The target is a DUF4352 domain-containing protein from Bacillaceae, possibly one domain of a longer chain. The binder is a nanobody, a single antibody domain that reaches its target mainly through three loops, CDR1, CDR2 and CDR3. Everything here, structures and outcomes alike, is predicted by computation; nothing has been measured. Residues are numbered sequentially along each chain shown.

Target sequence: MALKKYNSSNKEKKLTMEVHHFIKDNKVYIECIVTPDFQFNKGTTKKEGKGYLEVYNNGKKLDEFTSGAFILTNLPKGKNKIDIMLKYNDKSDYGLVKSFTVELD

Starting design: QVQLVESGGGLVQPGRSLRLSCAASGYTVSDLYTAWYRQAPGKQRELVASIFNADDTDYADSVKGRFTISRDNGKNTVYLQMNSLKPEDTAVYYCNVGIKGYWGQGTQVTVSS

Folding the sequences together gives this model.
Amino acid sequence: MALKKYNSSNKEKKLTMEVHHFIKDNKVYIECIVTPDFQFNKGTTKKEGKGYLEVYNNGKKLDEFTSGAFILTNLPKGKNKIDIMLKYNDKSDYGLVKSFTVELD
Amino acid sequence: QVQLVESGGGLVQPGRSLRLSCAASGYTVSDLYTAWYRQAPGKQRELVASIFNADDTDYADSVKGRFTISRDNGKNTVYLQMNSLKPEDTAVYYCNVGIKGYWGQGTQVTVSS
Repeated sequence: MALKKYNSSNKEKKLTMEVHHFIKDNKVYIECIVTPDFQFNKGTTKKEGKGYLEVYNNGKKLDEFTSGAFILTNLPKGKNKIDIMLKYNDKSDYGLVKSFTVELD
Repeated sequence: QVQLVESGGGLVQPGRSLRLSCAASGYTVSDLYTAWYRQAPGKQRELVASIFNADDTDYADSVKGRFTISRDNGKNTVYLQMNSLKPEDTAVYYCNVGIKGYWGQGTQVTVSS
């Protein structure tokens, strides 16, 4: 009989979130990659492995996204602290947040 | 495990067309930043075209009007349509996926009489 705990890695993985960005033409291009087995979606009910992003600019909610790749436009000049929070569809938190600062002209 | 496979390269005469494909497995490339780079012998790798999201594209000046980047999310594949090829387009073409950047092995394009 094979031991199930040797089947290994996937049952025990917690979600992780990577965020990468670059600036082009005063727009902030963002990729948010959530693994393992996460799917961005629309909905209203809490389901494990599903959800969306809330994005904040200098502490103020800017927008919500149901895709892991998106562009922020019309941000104010100067320093912008961007916070990206992973949420369940009932708006409760996964507890994953990534932050970065961009300087816009 | 992420794997990227470029295809569609070859030897063609000036003025002809080629279509390069970059097919991804083990990773969904939908909406992710994807770029085609090229490198000729003895030269630095240069950006040729990029696509982010469905429609945000950019091109090197040397290829504008001749090359078109596109994607088919149903096939998890990004394309580079290369029209009106010139000898100076001769290079190895690489697909790069994600801002973090996974690279394929490259496909040779040779434009010669």

The starting design is modelled against a patch made mostly of strands, where greasy and aromatic residues (F22, Y29, I30, F70, I71) sit among charged ones (E18, K24, E31). From CDR1, D31 hydrogen-bonds to S67, L32 lies on E31, and Y33 covers F22 while its backbone hydrogen-bonds to E31. From CDR2, F52 nestles among Y29, A69, F70 and I71, while D56 and D58 form salt bridges with K24; D56 also touches and hydrogen-bonds to Y29. From CDR3, I99 spans H20, H21, F22 and E31, with a backbone hydrogen bond to E31, and K100 pairs with E18 beside H20.

### Trial 1: F52L

Here F52L is predicted to lower binding, and the edit is dropped. In CDR2 of the starting design, F52 touches Y29, A69, F70 and I71 on the target. The model cannot place L52 with confidence. Leucine stays greasy but loses the aromatic ring, which probably matters beside Y29 and F70.

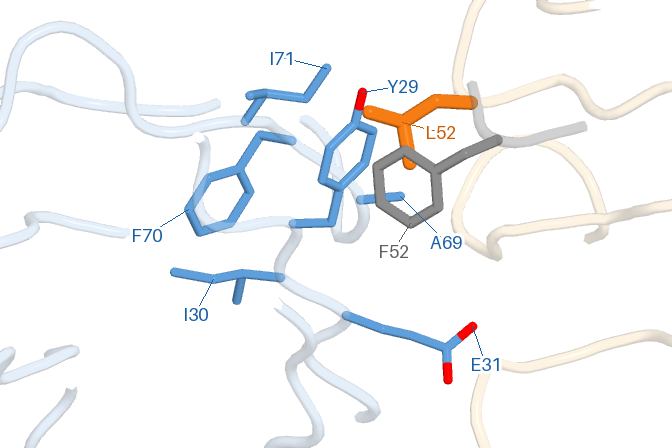
Close-up of F52L, with the old side chain in gray, the new one in orange, and target residues Y29, I30, E31, A69, F70 and I71 in blue. Throughout, dashed lines are the polar contacts of just the one model drawn; the text follows the consensus of the predictions, so the two can differ.

### Trial 2: K100H

Swap in K100H and the binder ends up, by prediction, a weaker one than the best design so far, which stays unchanged. K100, in CDR3, forms a salt bridge with the target's E18 and rests on H20. H100 has no reliable modelled position. Histidine is shorter and often uncharged, so it is likely a poorer partner for an acid.

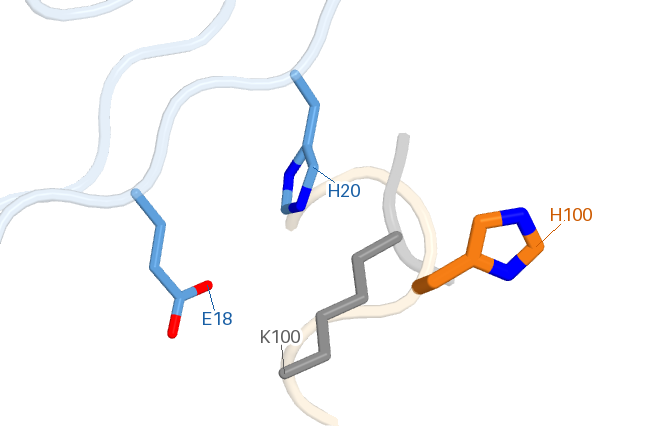
Close-up of K100H beside target residues E18 and H20.

### Trial 3: L32G

Upon L32G, the complex with the target is predicted to form far more readily, so the edit is carried forward. L32, in CDR1, had been lying against the target's E31; G32 only grazes E31 and A69. Elsewhere, the binder's Y27 gains a hydrogen bond to E31, and I99 now reaches I30. A plausible reading is that a greasy side chain was a poor match for a charged glutamate, which a polar group suits better.

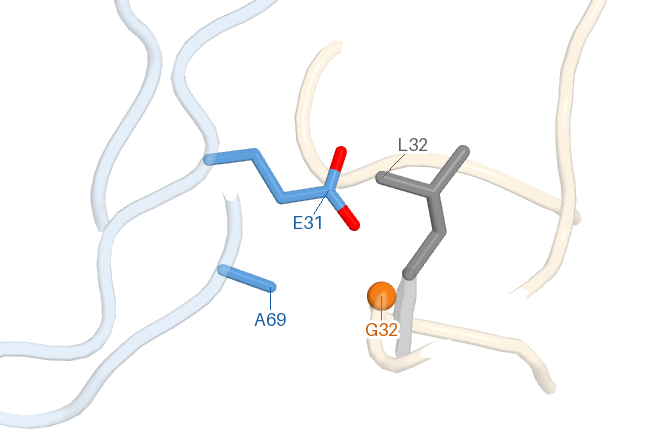
Close-up of L32G beside target residues E31 and A69.

### Trial 4: Y27R + G32A + D56L

Swapped into the best design so far, the Y27R + G32A + D56L change is predicted to impair binding severely, and all three edits are dropped. R27 trades the hydrogen bond of Y27 for a salt bridge with E31 and still touches I33. A32 grazes E31 and A69, as G32 did. L56 touches Y29 and I71 but gives up D56's salt bridge with K24 and hydrogen bond to Y29. D31 gains contacts with F40 and G68, while I99 loses I30. The missing charge pair at K24 may contribute, but the trial cannot separate the three edits.

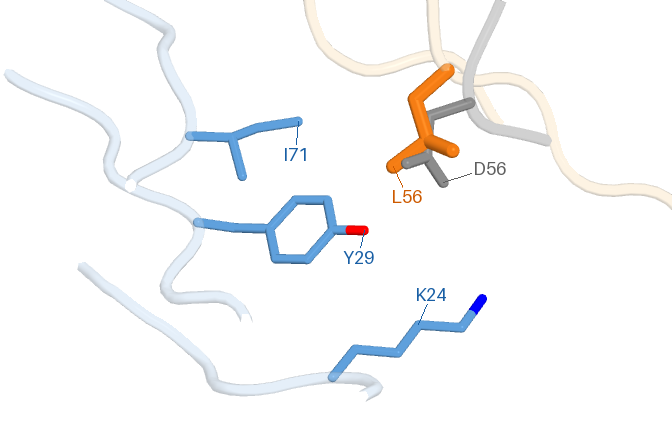
Close-up of D56L beside target residues K24, Y29 and I71.

### Trial 5: K100L

Here K100L is predicted to lower binding by a wide margin, and the edit is dropped. In the current best design, K100 is modelled against the target's H20, without the earlier salt bridge to E18. L100 cannot be placed confidently. Leucine carries no positive charge, likely a drawback with E18 so close.

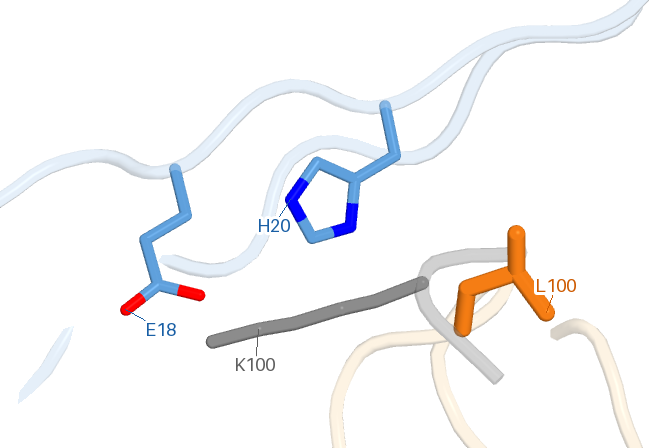
Close-up of K100L beside target residues E18 and H20.

### Trial 6: Y33R

Swap in Y33R and the binder ends up far weaker by prediction, so the best design so far stands. Y33, in CDR1, lays its ring on the target's F22, and its backbone hydrogen-bonds to E31. R33 has no dependable pose. Arginine brings charge where an aromatic ring met another, probably a poor exchange.

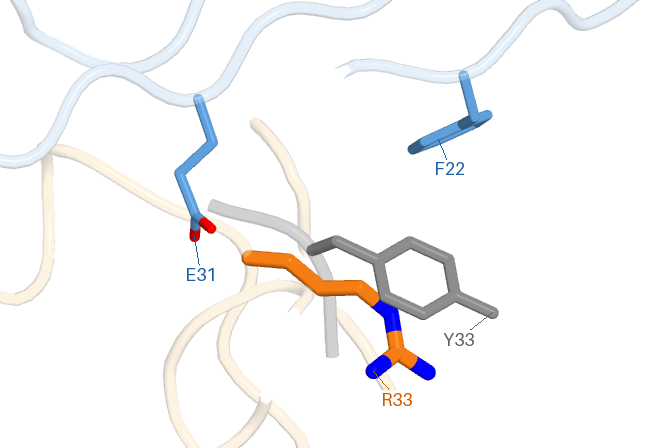
Close-up of Y33R beside target residues F22 and E31.

### Trial 7: I99V

Upon I99V, the complex with the target is predicted to form far less readily, and the edit is dropped. I99 is the hub of CDR3, touching H20, H21, F22, Y29, I30 and E31, with a backbone hydrogen bond to E31. V99 is not confidently placed. Valine is just one carbon smaller, so the size of the drop suggests a closely fitted site.

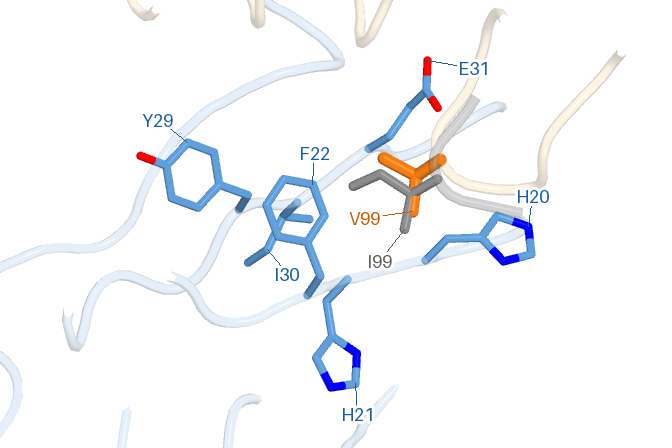
Close-up of I99V beside target residues H20, H21, F22, Y29, I30 and E31.

### Trial 8: F52L + D58E + K100N

Swapped into the best design so far, the F52L + D58E + K100N change is predicted to impair binding greatly, and none of it is kept. F52 had its cluster of Y29, A69, F70 and I71; D58 only skirted K24; K100 lay on H20. None of the replacements settles into a trustworthy position. Losing the ring at 52 and the charge at 100 could both hurt, but the shares cannot be divided, and D58E remains untested alone.

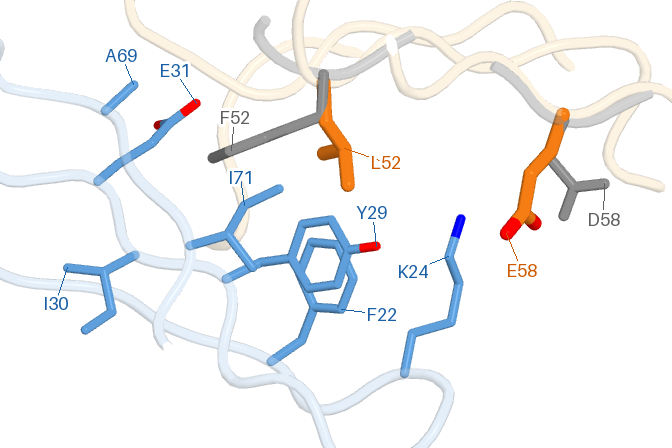
Close-up of F52L and D58E, laid onto the earlier design's pose, with target residues F22, K24, Y29, I30, E31, A69 and I71.

### Trial 9: D56V

Here D56V is predicted to lower binding, and the edit is dropped. D56 bridges to the target's K24 and both touches and hydrogen-bonds to Y29; V56 holds no steady contact. The binder partly compensates, as D58 forms a salt bridge with K24 and N53 hydrogen-bonds to the backbone of A69, though Y27 loses I33. Valine has neither charge nor polarity to offer K24, the likeliest cause.

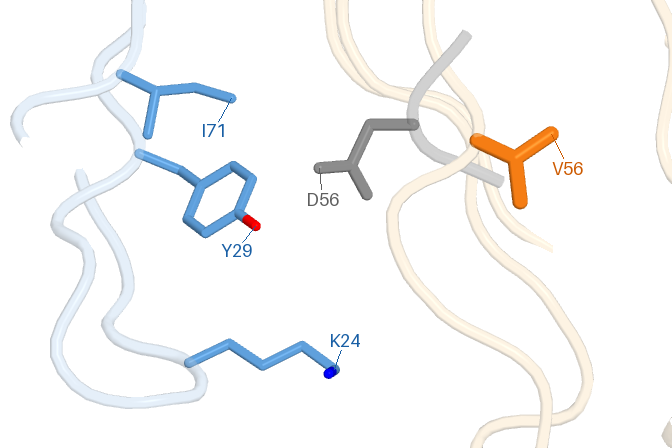
Close-up of D56V beside target residues K24, Y29 and I71.

### Trial 10: G98N

Swap in G98N and the binder ends up much weaker by prediction; the best design so far is unchanged. G98, next to I99 in CDR3, merely brushes the target's E31, and N98 has no confident placement. Glycine has no side chain, so the added bulk may be hard to fit here.

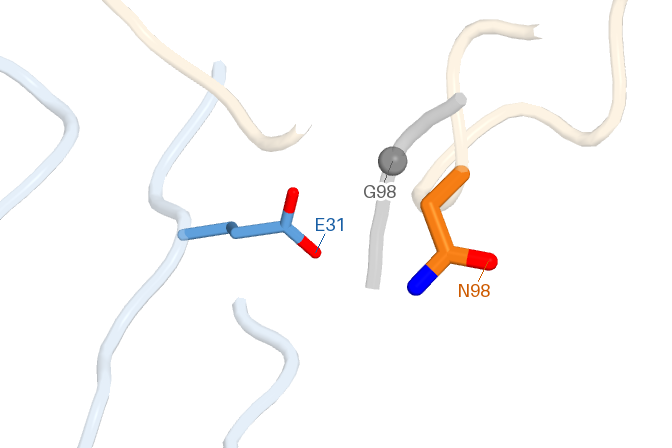
Close-up of G98N beside target residue E31.

### Trial 11: F52Y

Upon F52Y, the complex with the target is predicted to form far less readily, and the edit is dropped. F52 still sits among Y29, A69, F70 and I71, while Y52 cannot be positioned reliably. Tyrosine keeps the ring and adds a hydroxyl, so a polar group is probably unwelcome in this greasy pocket.

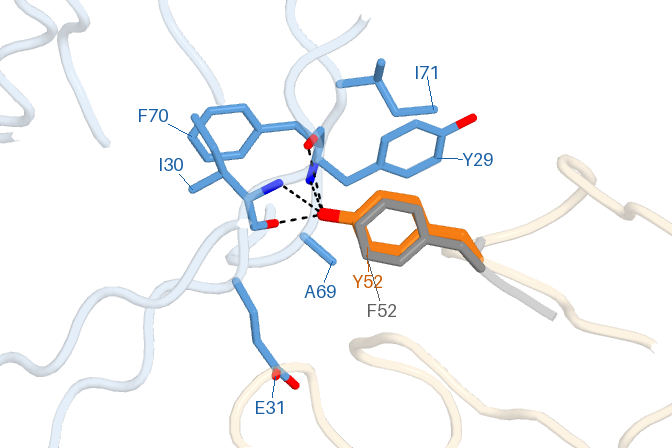
Close-up of F52Y beside target residues Y29, I30, E31, A69, F70 and I71.

### Trial 12: Y27I

Swapped into the best design so far, the Y27I change is predicted to impair binding, and it is dropped. Y27 hydrogen-bonds to the target's E31 and rests on I33; I27 only skims I33, and I99 loses its contact with I30. Isoleucine's side chain cannot hydrogen-bond, which likely explains part of the loss.

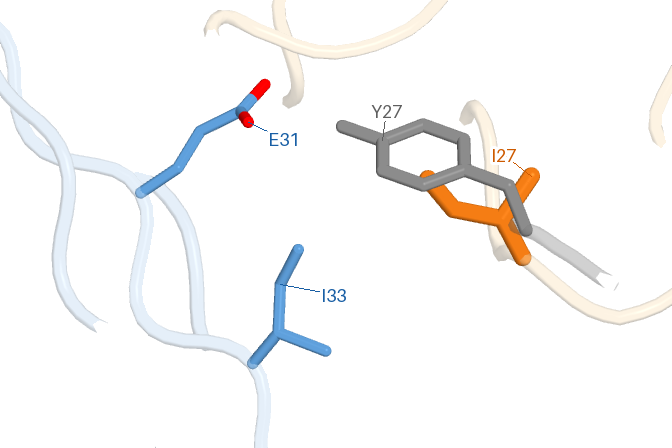
Close-up of Y27I beside target residues E31 and I33.

### Trial 13: F52L

Here F52L, tried again now that G32 is in place, is predicted to lower binding by a large margin, and it is dropped. F52 has the same four neighbors as in the starting design, and L52 again lacks a confident pose. The missing ring remains the simplest explanation.

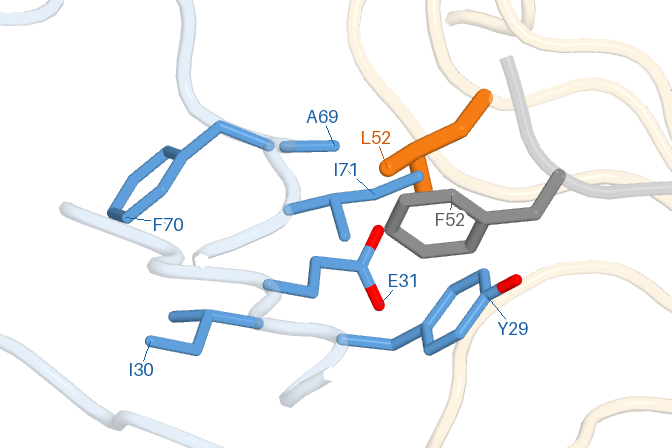
Close-up of F52L, on the design carrying G32, beside target residues Y29, I30, E31, A69, F70 and I71.

### Trial 14: T34S

Swap in T34S and the binder ends up a stronger one by prediction, so the edit is carried forward. Neither T34 nor S34, in CDR1, steadily touches the target, and Y27 even loses its contact with I33. The contacts do not explain the gain.

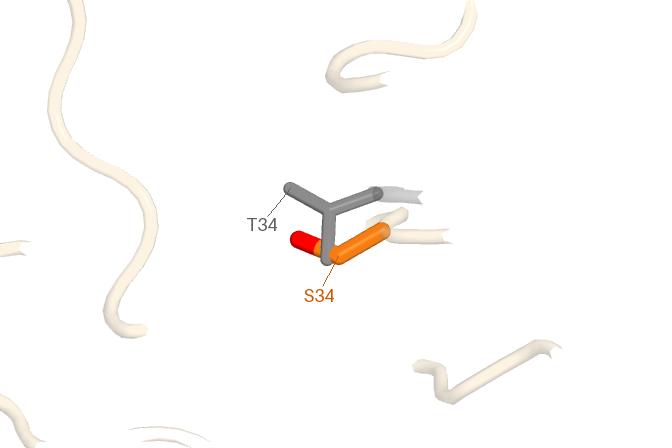
Close-up of T34S; no target residue is close enough to be drawn.

### Trial 15: T28D + D31N + T57V

Upon T28D + D31N + T57V, the complex with the target is predicted to form more readily, and all three edits are carried forward. Positions 28 and 57 have no steady target contact before or after, and residue 31 grazes S67 and A69 either way. The contacts offer no reason, and credit cannot be assigned to any one edit.

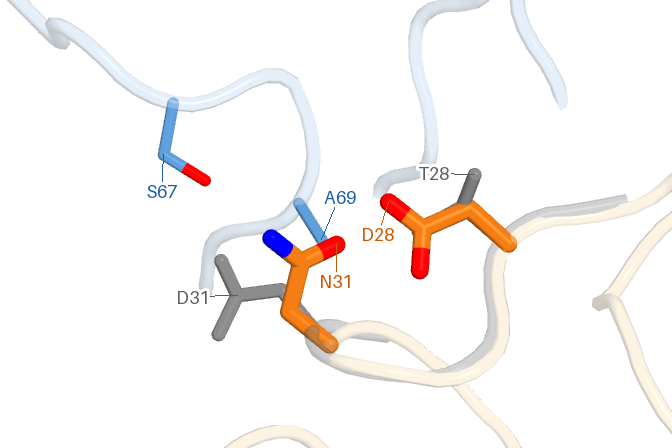
Close-up of D31N and T28D beside target residues S67 and A69.

### Trial 16: Y27F + G98N + I99M

Swapped into the best design so far, the Y27F + G98N + I99M change is predicted to impair binding drastically, and it is dropped. F27 touches I33 but loses Y27's hydrogen bond to E31. N98 now lies on E31 and I33. M99 keeps all of I99's side-chain neighbors but not the backbone hydrogen bond to E31. Two lost hydrogen bonds may outweigh the added contact, though the edits cannot be judged separately.

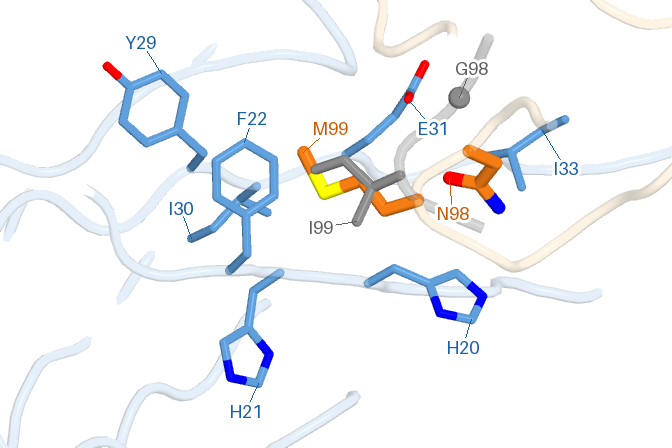
Close-up of I99M and G98N beside target residues H20, H21, F22, Y29, I30, E31 and I33.

### Trial 17: I99F

Here I99F is predicted to lower binding by a wide margin, and the edit is dropped. I99 touches H20, H21, F22, Y29, I30 and E31; F99 has no confident pose. Phenylalanine is greasy too, but its bulkier ring probably does not suit a site shaped around isoleucine.

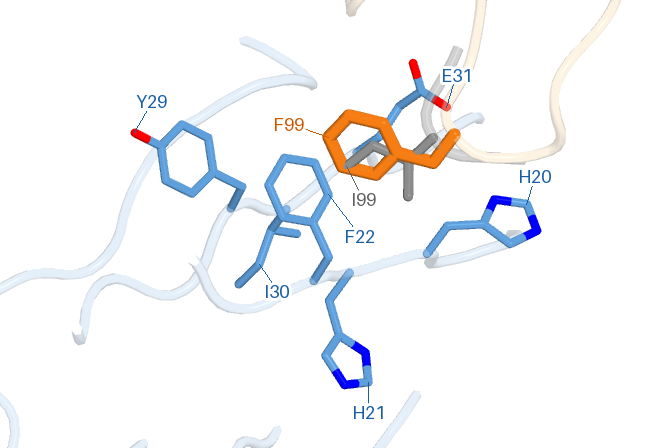
Close-up of I99F beside target residues H20, H21, F22, Y29, I30 and E31.

### The final design and its lessons

The best design overall is the one from trial 15, carrying L32G, T34S, T28D, D31N and T57V. It is predicted to bind far better than the starting design.

Final design: QVQLVESGGGLVQPGRSLRLSCAASGYDVSNGYSAWYRQAPGKQRELVASIFNADDVDYADSVKGRFTISRDNGKNTVYLQMNSLKPEDTAVYYCNVGIKGYWGQGTQVTVSS

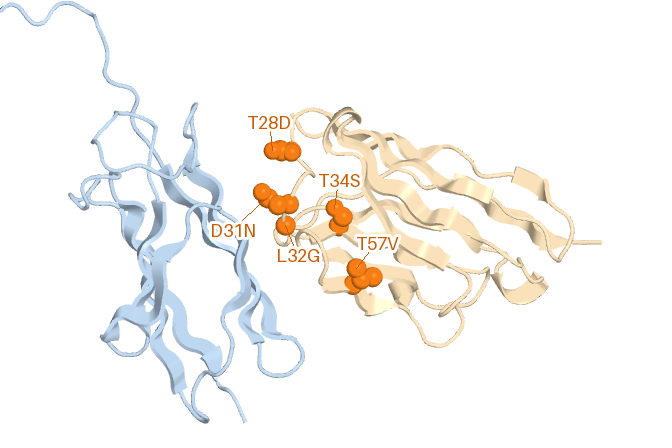
The whole final complex, target in pale blue and binder in pale orange, with the side chains that differ from the start as orange spheres.

For this target, the predictions favor keeping a few anchors and adjusting what surrounds them. Position 52 wants phenylalanine against Y29, A69, F70 and I71: leucine and tyrosine both fall short. Position 99 wants isoleucine: valine and phenylalanine fail alone, and methionine fails in company. Position 33 favors tyrosine over arginine against F22.

The charged spots want matching partners. An acid at 56 suits K24 and Y29, since valine loses alone and leucine loses within a group. Lysine at 100 suits E18 and H20 better than histidine or leucine; asparagine failed only in combination. Tyrosine at 27, hydrogen-bonded to E31, beats isoleucine, while arginine and phenylalanine there were never isolated.

Small residues matter too. Glycine at 32 is strongly favored over leucine, and glycine at 98 over asparagine. The gains from T34S and from the T28D, D31N and T57V group came without new contacts to explain them, so they are better treated as observations than as rules. What to avoid is greasy side chains in place of the charged or polar ones facing K24, E18 and E31, and any reshaping of the residues at 52 and 99.